# Reshaping a minibinder against a Lactobacillus FMN-binding protein

The target, an FMN-binding domain-containing protein from Lactobacillus (possibly just one domain of it): MKFKSGSYSSELEKPVKLKADVEIKNNQITDVKLSSAKGERKIEPELEAEFKGQIVSAQSVNIDGISSASILTKAVKSVVGNALAQARLDEESK

The starting design, a 65-residue minibinder: MRKLSKREIRRIKRRIRRLDRRIDRLTAILEAGTSSRRMERIYERRLDNAQDTYLDLVNILAANQ

Backbone model:
Amino acid sequence: MKFKSGSYSSELEKPVKLKADVEIKNNQITDVKLSSAKGERKIEPELEAEFKGQIVSAQSVNIDGISSASILTKAVKSVVGNALAQARLDEESK
Amino acid sequence: MRKLSKREIRRIKRRIRRLDRRIDRLTAILEAGTSSRRMERIYERRLDNAQDTYLDLVNILAANQ
Repeated sequence: MKFKSGSYSSELEKPVKLKADVEIKNNQITDVKLSSAKGERKIEPELEAEFKGQIVSAQSVNIDGISSASILTKAVKSVVGNALAQARLDEESK
Repeated sequence: MRKLSKREIRRIKRRIRRLDRRIDRLTAILEAGTSSRRMERIYERRLDNAQDTYLDLVNILAANQ
């Protein structure tokens, strides 16, 4: 999978209001930042670090996530996946 | 309260699982559409409240680890 270097953002309102900022350098995901799309709520730094660690290690959204937070995991995979779609250089053979 | 007891953690995890199901249900209702604008706003407010509580509880567990 090939990514264009840069910064990409996406956000969701369902199932959880969530925003992701993804950094790509040299065809690699180097950072993932998560914030609540509802400005009064914060994402605990340990949650952000766990999701970032899994995504950076896997270089994809194909991760286990956090088993006690399945809805949040689903939202993270979706919003980061949308950001990564913006970074793709080639569609899958399309 | 820096450390939660095992009982408190279990109760919070149970609440999170119930909210998980509630959020799924409310999301499905809103995606399928409702019979009126008034009902749509009621479900949206319920979803918003459930999401807030869900995130608060998940944050509490994460901070405890």

The site has three neighboring parts. One is the target's stretch from Glu13 to Lys17, where a loop runs into a strand. Another is the highly charged loop from Glu40 to Glu44, which leads into a helix bearing Glu46 and Leu47. The third runs from Ser68 to Leu72, where a loop turns into a helix. The binder lays two helices across this surface.

All structures and binding effects described here come from computation, not from experiment. Every mutation is in the binder. Each mutant is made from the running best, is compared with it, and replaces it only by ranking better.

## The first helix

Changing isoleucine 23 to leucine gives a better predicted binder. Ile23 rests against the target's Pro15, while leucine, which branches farther from the backbone, leans toward the target's Ile71. The binder's Gln51 also picks up contact with the target's Val16. The gain may come from a subtly different fit among these nonpolar groups. Leu23 is carried forward.

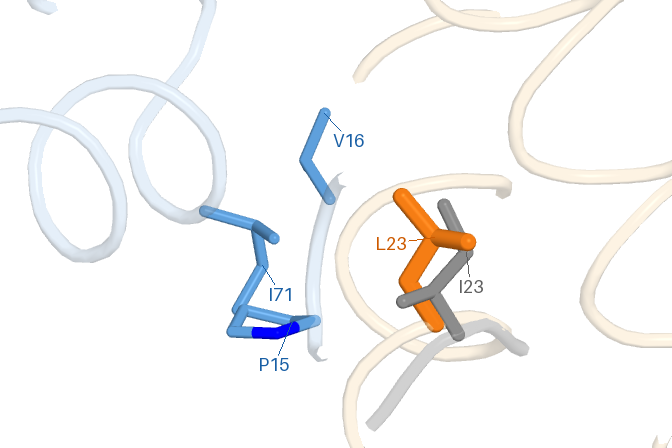
Isoleucine 23 to leucine beside Pro15, Val16 and Ile71, with the old side chain in gray, the new one in orange and the target's residues in blue. In every panel, a dashed line is a polar contact in that particular model; the text follows the consensus of the predictions, so the two can differ.

With aspartate 20 to glutamate and glutamate 31 to aspartate together, predicted affinity rises. Either acid at position 20 hydrogen-bonds to the target's Ser70 and to the backbone of Ser70 and Ile71. A carboxylate suits this spot, since the first turn of a helix offers unpaired backbone NH groups. At position 31, glutamate only grazes the target's Lys14, whereas aspartate forms a salt bridge with it. This mutant cannot apportion the credit, and both mutations join the running best.

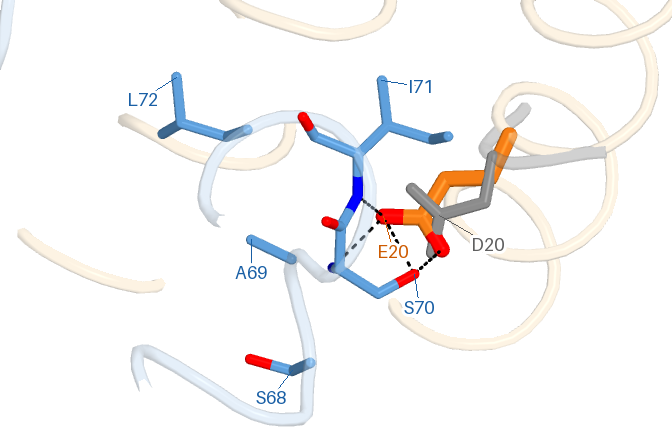
Aspartate 20 to glutamate, with the target's Ser68 through Leu72.

## The face of the second helix

Glutamine 51 to methionine is predicted to bind much more weakly. The glutamine amide hydrogen-bonds to the backbone of the target's Glu13 and Pro15. Methionine lies against Pro15 and Val16 but cannot replace those bonds, and the binder's Asp52 loses its salt bridge to the target's Lys38. Nonpolar contact alone seems a poor trade here.

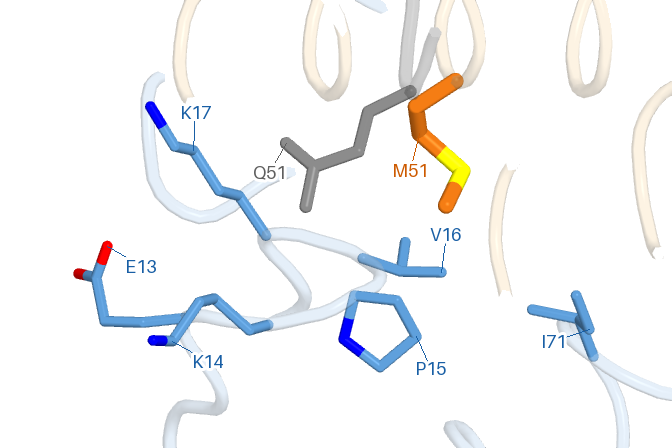
Glutamine 51 to methionine, with the target's Glu13 through Lys17 and Ile71.

Valine 58 to histidine ranks far worse. Val58 sits against the target's Leu47 and Ala69, and with histidine the complex can no longer be modelled reliably. A larger, polar ring probably does not fit this small hydrophobic space.

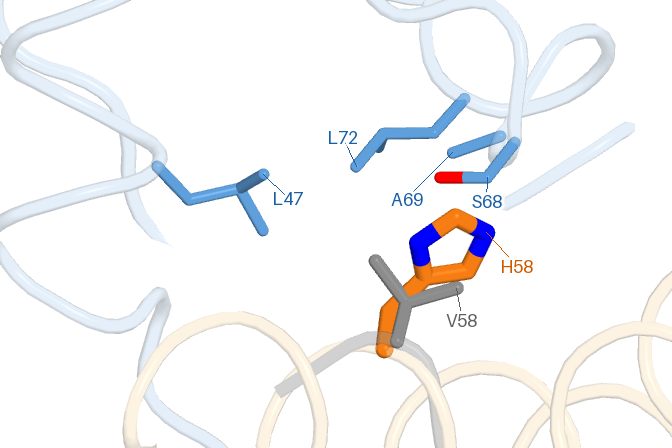
Valine 58 to histidine, laid onto the earlier design's pose, near the target's Leu47, Ser68, Ala69 and Leu72.

Pairing isoleucine 16 to threonine, in the first helix, with aspartate 52 to glutamine makes a much poorer predicted binder. Position 16 only brushes the target's Ser68 in either form. Asp52, however, forms salt bridges with the target's Lys38 and Arg41, while neutral glutamine hardly reaches Glu40 and Arg41. The lost charge is the likelier cause, though the threonine may contribute.

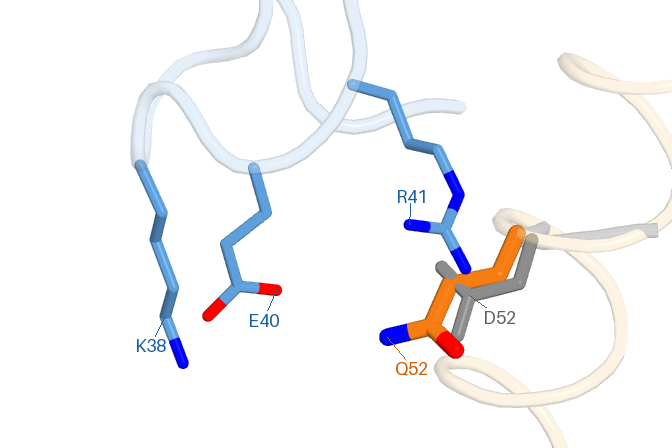
Aspartate 52 to glutamine, with the target's Lys38, Glu40 and Arg41.

Predicted affinity falls sharply with glutamine 51 to phenylalanine plus tyrosine 54 to leucine. In the running best, Gln51 bonds to the target's backbone, and Tyr54 nestles against the target's Val16, Ile71 and Leu72 while hydrogen-bonding to the backbone of Leu72. Neither new side chain can form such bonds. No dependable binding arrangement emerges, and either mutation could be responsible.

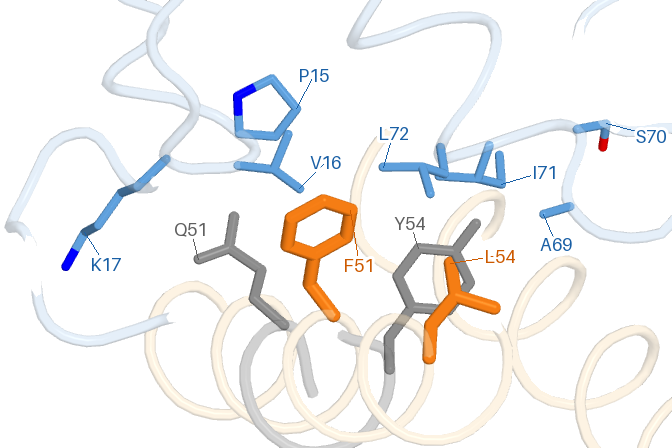
Glutamine 51 to phenylalanine and tyrosine 54 to leucine, with the target's Pro15 through Lys17 and Ala69 through Leu72.

## Around the target's Ile71 and Leu47

Reverting glutamate 20 to aspartate and leucine 23 to isoleucine ranks worse. In this model, the shorter acid still bonds to the target's Ser70 side chain and Ile71 backbone, but it gives up the backbone bond to Ser70 and its close fit against that residue. Ile23 settles back onto the target's Pro15.

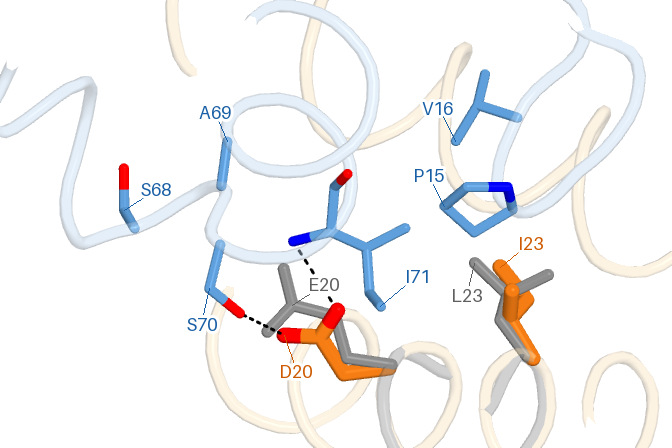
Glutamate 20 to aspartate and leucine 23 to isoleucine, with the target's Pro15, Val16 and Ser68 through Ile71.

On its own, leucine 23 to isoleucine is predicted to be tolerated, ranking about level with the running best. Leu23 now only skims the target's Pro15, Val16 and Ile71, and isoleucine leans on Pro15. Leucine stays, but its early advantage seems to depend on context. The comparison also points to Asp20 as the cause of the previous mutant's drop, perhaps because glutamate reaches the helix end more comfortably.

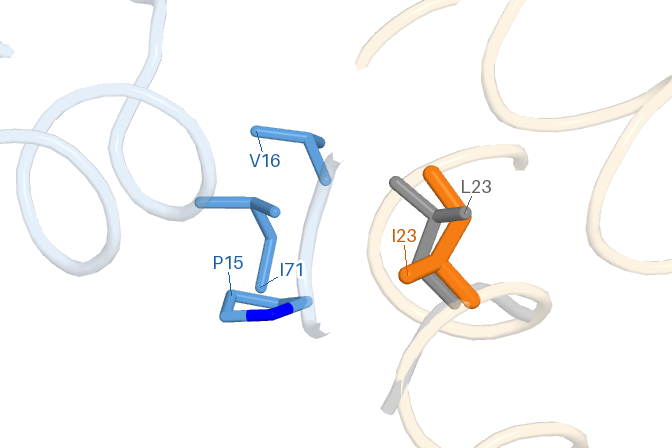
Leucine 23 to isoleucine, with the target's Pro15, Val16 and Ile71.

Valine 58 to tyrosine is predicted to be severely damaging. As with histidine, a ring replaces the compact group that touches the target's Leu47 and Ala69, and the binder finds no convincing placement. The two results together suggest a tight limit on size.

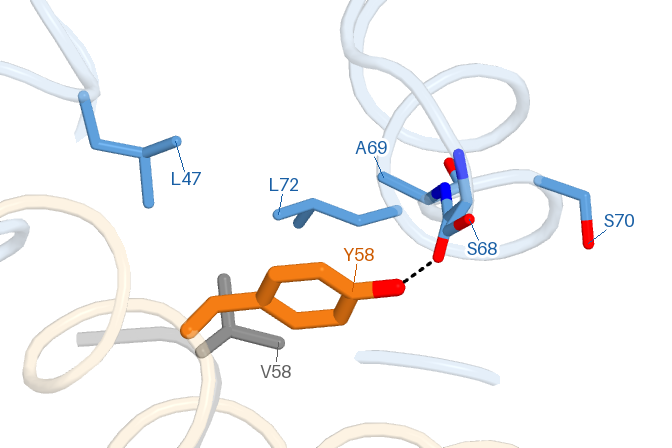
Valine 58 to tyrosine, with the target's Leu47, Ser68, Ala69, Ser70 and Leu72.

Alanine 62 to histidine leaves predicted affinity essentially unchanged. Ala62 touches the target's Glu44 and Leu47, while histidine keeps Leu47 and extends along the helix to Glu46 and Glu50. There appears to be room for a ring one turn beyond Val58, but filling it brings no clear benefit, and alanine is retained.

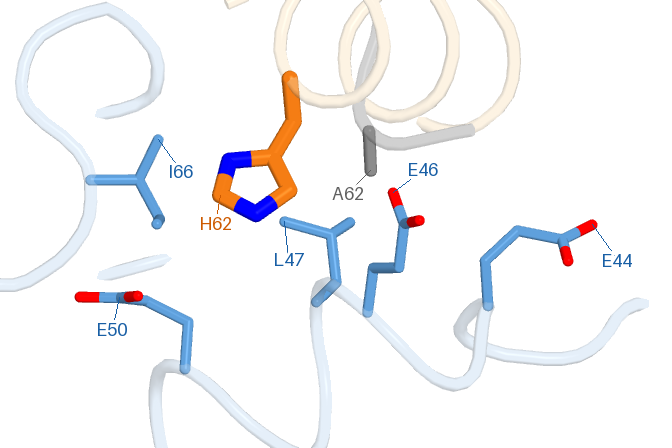
Alanine 62 to histidine, with the target's Glu44, Glu46, Leu47, Glu50 and Ile66.

## The charged side chains at Lys14, Glu40 and Arg41

Aspartate 24 to alanine with aspartate 31 to histidine yields a poorer predicted binder. Asp24 has only glancing contact with the target's Ile71 and Lys74, whereas Asp31 holds the salt bridge to Lys14. Neither replacement keeps a lasting contact with the target. The missing bridge is a plausible cause, although both mutations remove a negative charge near a lysine.

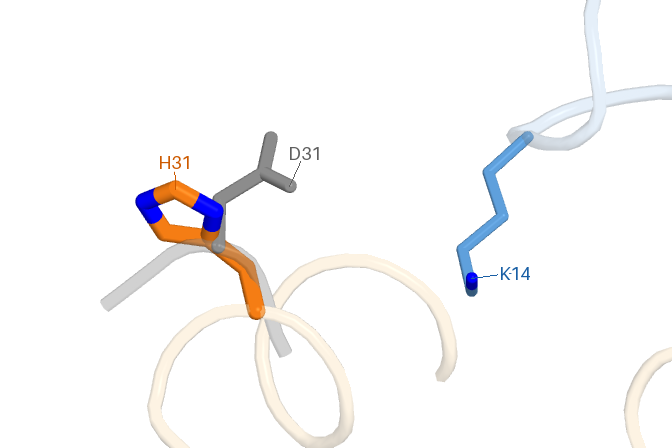
Aspartate 31 to histidine, with the target's Lys14.

Glutamine 51 to arginine with aspartate 56 to glutamate is predicted to bind more tightly. Arg51 gives up glutamine's backbone bonds, lies along the target's Val16 and Lys17, and reaches a salt bridge with Glu40. This puts it close to the positive charge of Lys17, which loses its bridge to the binder's Asp48. Glu56 rests against the target's Arg41 without the salt bridge that Asp56 made. The binder's Asp52 lets go of the target's Lys38 but gains a backbone hydrogen bond with Arg41.

The new link to Glu40 may outweigh these losses, but neither mutation is tested alone. The pair becomes part of the running best.

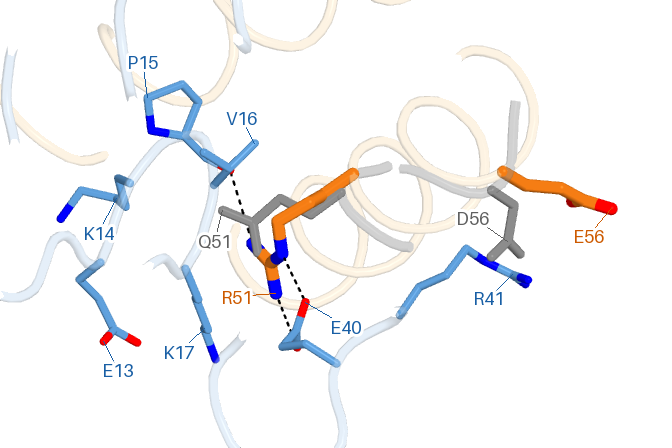
Glutamine 51 to arginine and aspartate 56 to glutamate, with the target's Glu13 through Lys17, Glu40 and Arg41.

## The center of the interface

Tyrosine 54 to glutamine ranks far worse. Tyr54 both packs against the target's Ile71 and Leu72 and hydrogen-bonds to their backbone. Glutamine can form hydrogen bonds but lacks the ring and the reach, and the model no longer settles on a credible complex. Along with the earlier mutant carrying leucine here, this suggests that the site needs both the ring and its hydroxyl.

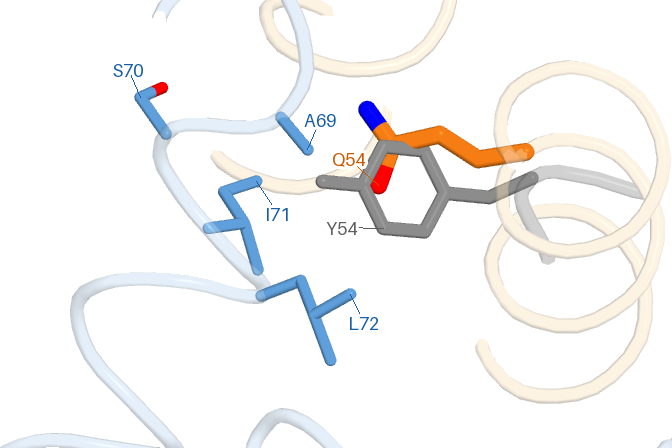
Tyrosine 54 to glutamine, with the target's Ala69 through Leu72.

With leucine 55 to alanine, predicted affinity drops steeply. Both side chains touch the target's Arg41, so the direct contacts explain little. Elsewhere, the binder's Arg51 and Asp31 lose their salt bridges, and its Asn59 slips off the target's Ile43. Leucine's bulk may seat the helix so that these other contacts can form.

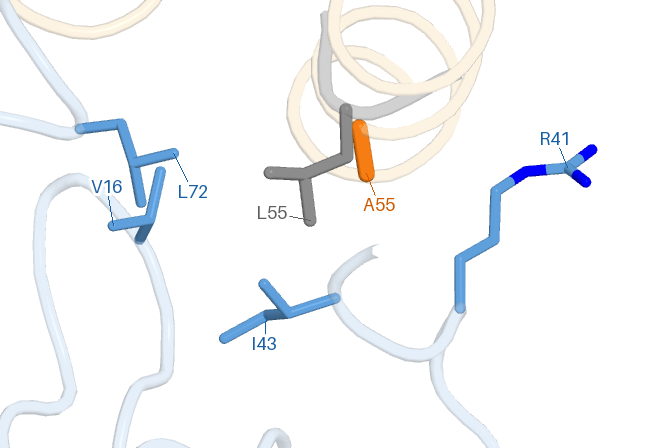
Leucine 55 to alanine, with the target's Val16, Arg41, Ile43 and Leu72.

Arginine 51 to lysine plus alanine 62 to valine is predicted to bind more weakly. Lysine keeps the charge and the contact with the target's Val16, but makes no bridge to Glu40. Val62 touches the target's Glu46, Leu47 and Ile66, while the binder's Tyr54 loses its hold on Ile71. Arginine's longer, broader tip may matter, or valine may nudge the helix out of place.

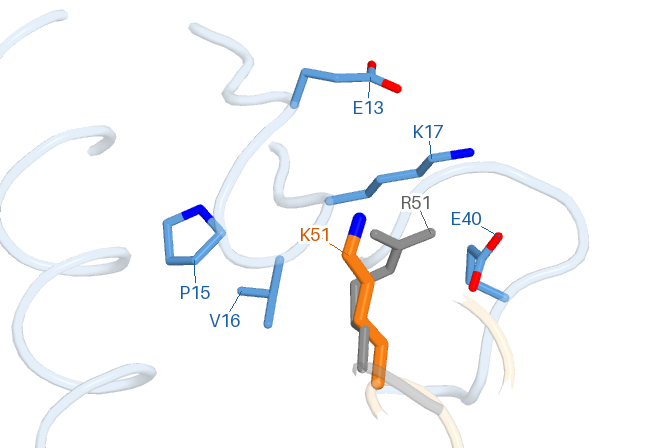
Arginine 51 to lysine, with the target's Glu13, Pro15, Val16, Lys17 and Glu40.

## Polar contacts along both helices

Asparagine 59 to lysine with alanine 63 to histidine is a far poorer predicted binder. Asn59 hydrogen-bonds to the backbone of the target's Lys42 and Glu44. Lysine trades those bonds for a salt bridge with Glu44, and His63 bonds to the target's Glu46 where alanine merely grazed Glu44. Meanwhile, the binder's Asp52, Leu55 and Glu56 each lose a contact with the target's Arg41. The new side-chain pairings apparently cannot replace a close grip on the loop, though the two mutations are not separated.

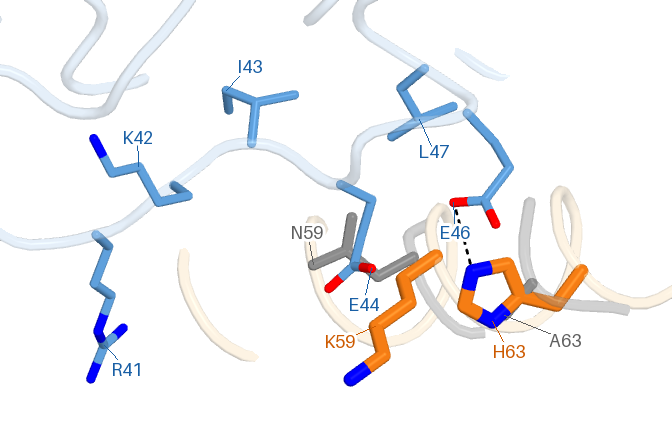
Asparagine 59 to lysine and alanine 63 to histidine, with the target's Arg41 through Glu44, Glu46 and Leu47.

Glutamate 20 to arginine together with aspartate 31 to asparagine is predicted to be very damaging. The binder adopts a different pose, in which Arg20 pairs with the target's Glu50 instead of bonding to Ser70 and Ile71. Asn31 has no stable partner in place of the target's Lys14. A positive charge is ill suited to the start of a helix, and losing both acids probably releases the binder's first helix.

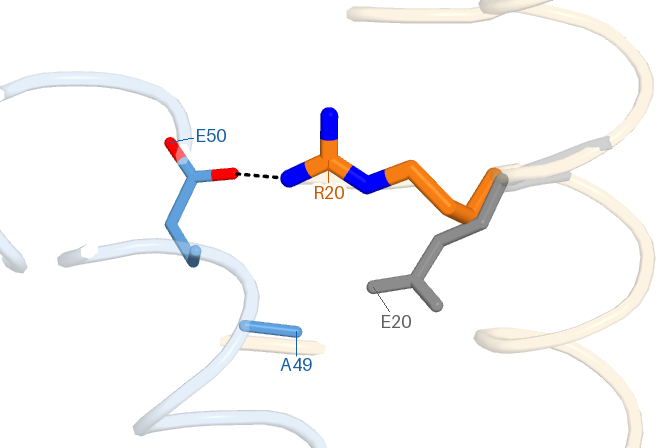
Glutamate 20 to arginine, with the old binder laid onto the new pose, near the target's Ala49 and Glu50.

Leucine 23 to histidine with arginine 51 to tyrosine ranks much worse. His23 engages the target's Pro15 and Ile71 more closely than leucine does, even bonding to the Pro15 backbone. Tyr51 keeps the contact with Val16 but has no salt bridge to Glu40. The binder's Glu20 also loses its bond to the Ile71 backbone, and Asp31 its bridge to Lys14. Either ring could be disturbing the fit.

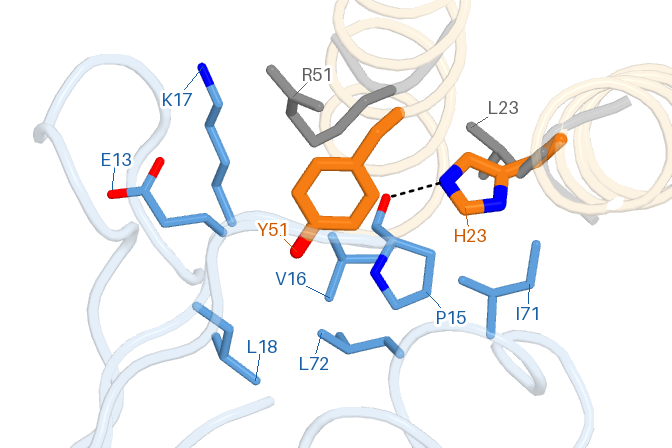
Arginine 51 to tyrosine and leucine 23 to histidine, with the target's Glu13, Pro15 through Leu18, Ile71 and Leu72.

## The complete interface

The best design overall carries Glu20, Leu23, Asp31, Arg51 and Glu56. It is a far better predicted binder than the starting design, and its interface is modelled with confidence.

Its sequence: MRKLSKREIRRIKRRIRRLERRLDRLTAILDAGTSSRRMERIYERRLDNARDTYLELVNILAANQ

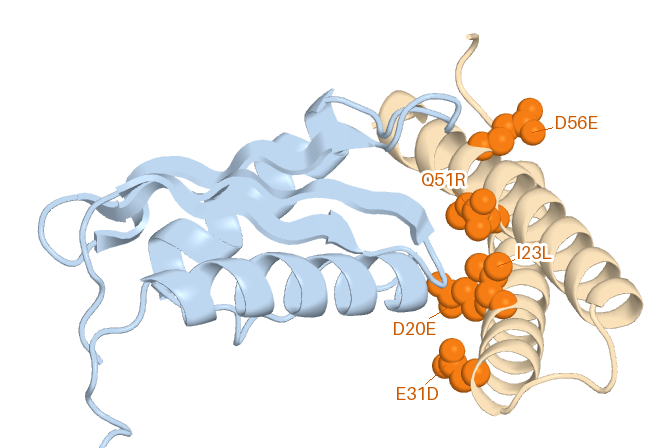
The final complex, with the target in pale blue, the binder in pale orange and the side chains that differ from the start as orange spheres.

At the center of the binder, the predictions favor tyrosine at 54 against the target's Ile71 and Leu72, a bulky leucine at 55, and a compact valine at 58 against the target's Leu47 and Ala69. Around these, they favor side chains that bond to the target's backbone: glutamate at 20 for Ser70 and Ile71, and asparagine at 59 for Lys42 and Glu44.

The preferred charges are aspartate at 31 for the target's Lys14, aspartate at 52 for Arg41, and arginine at 51 for Glu40, although this evidence comes largely from paired mutations. Position 23 accepts leucine or isoleucine, and position 62 accepts alanine or histidine.

The predictions argue against rings at 58, smaller side chains at 54 or 55, nonpolar or aromatic residues at 51, and removing the acids at 20, 31 and 52. They also discourage adding a contact at the cost of existing backbone hydrogen bonds, unless a good polar partner makes up for the loss.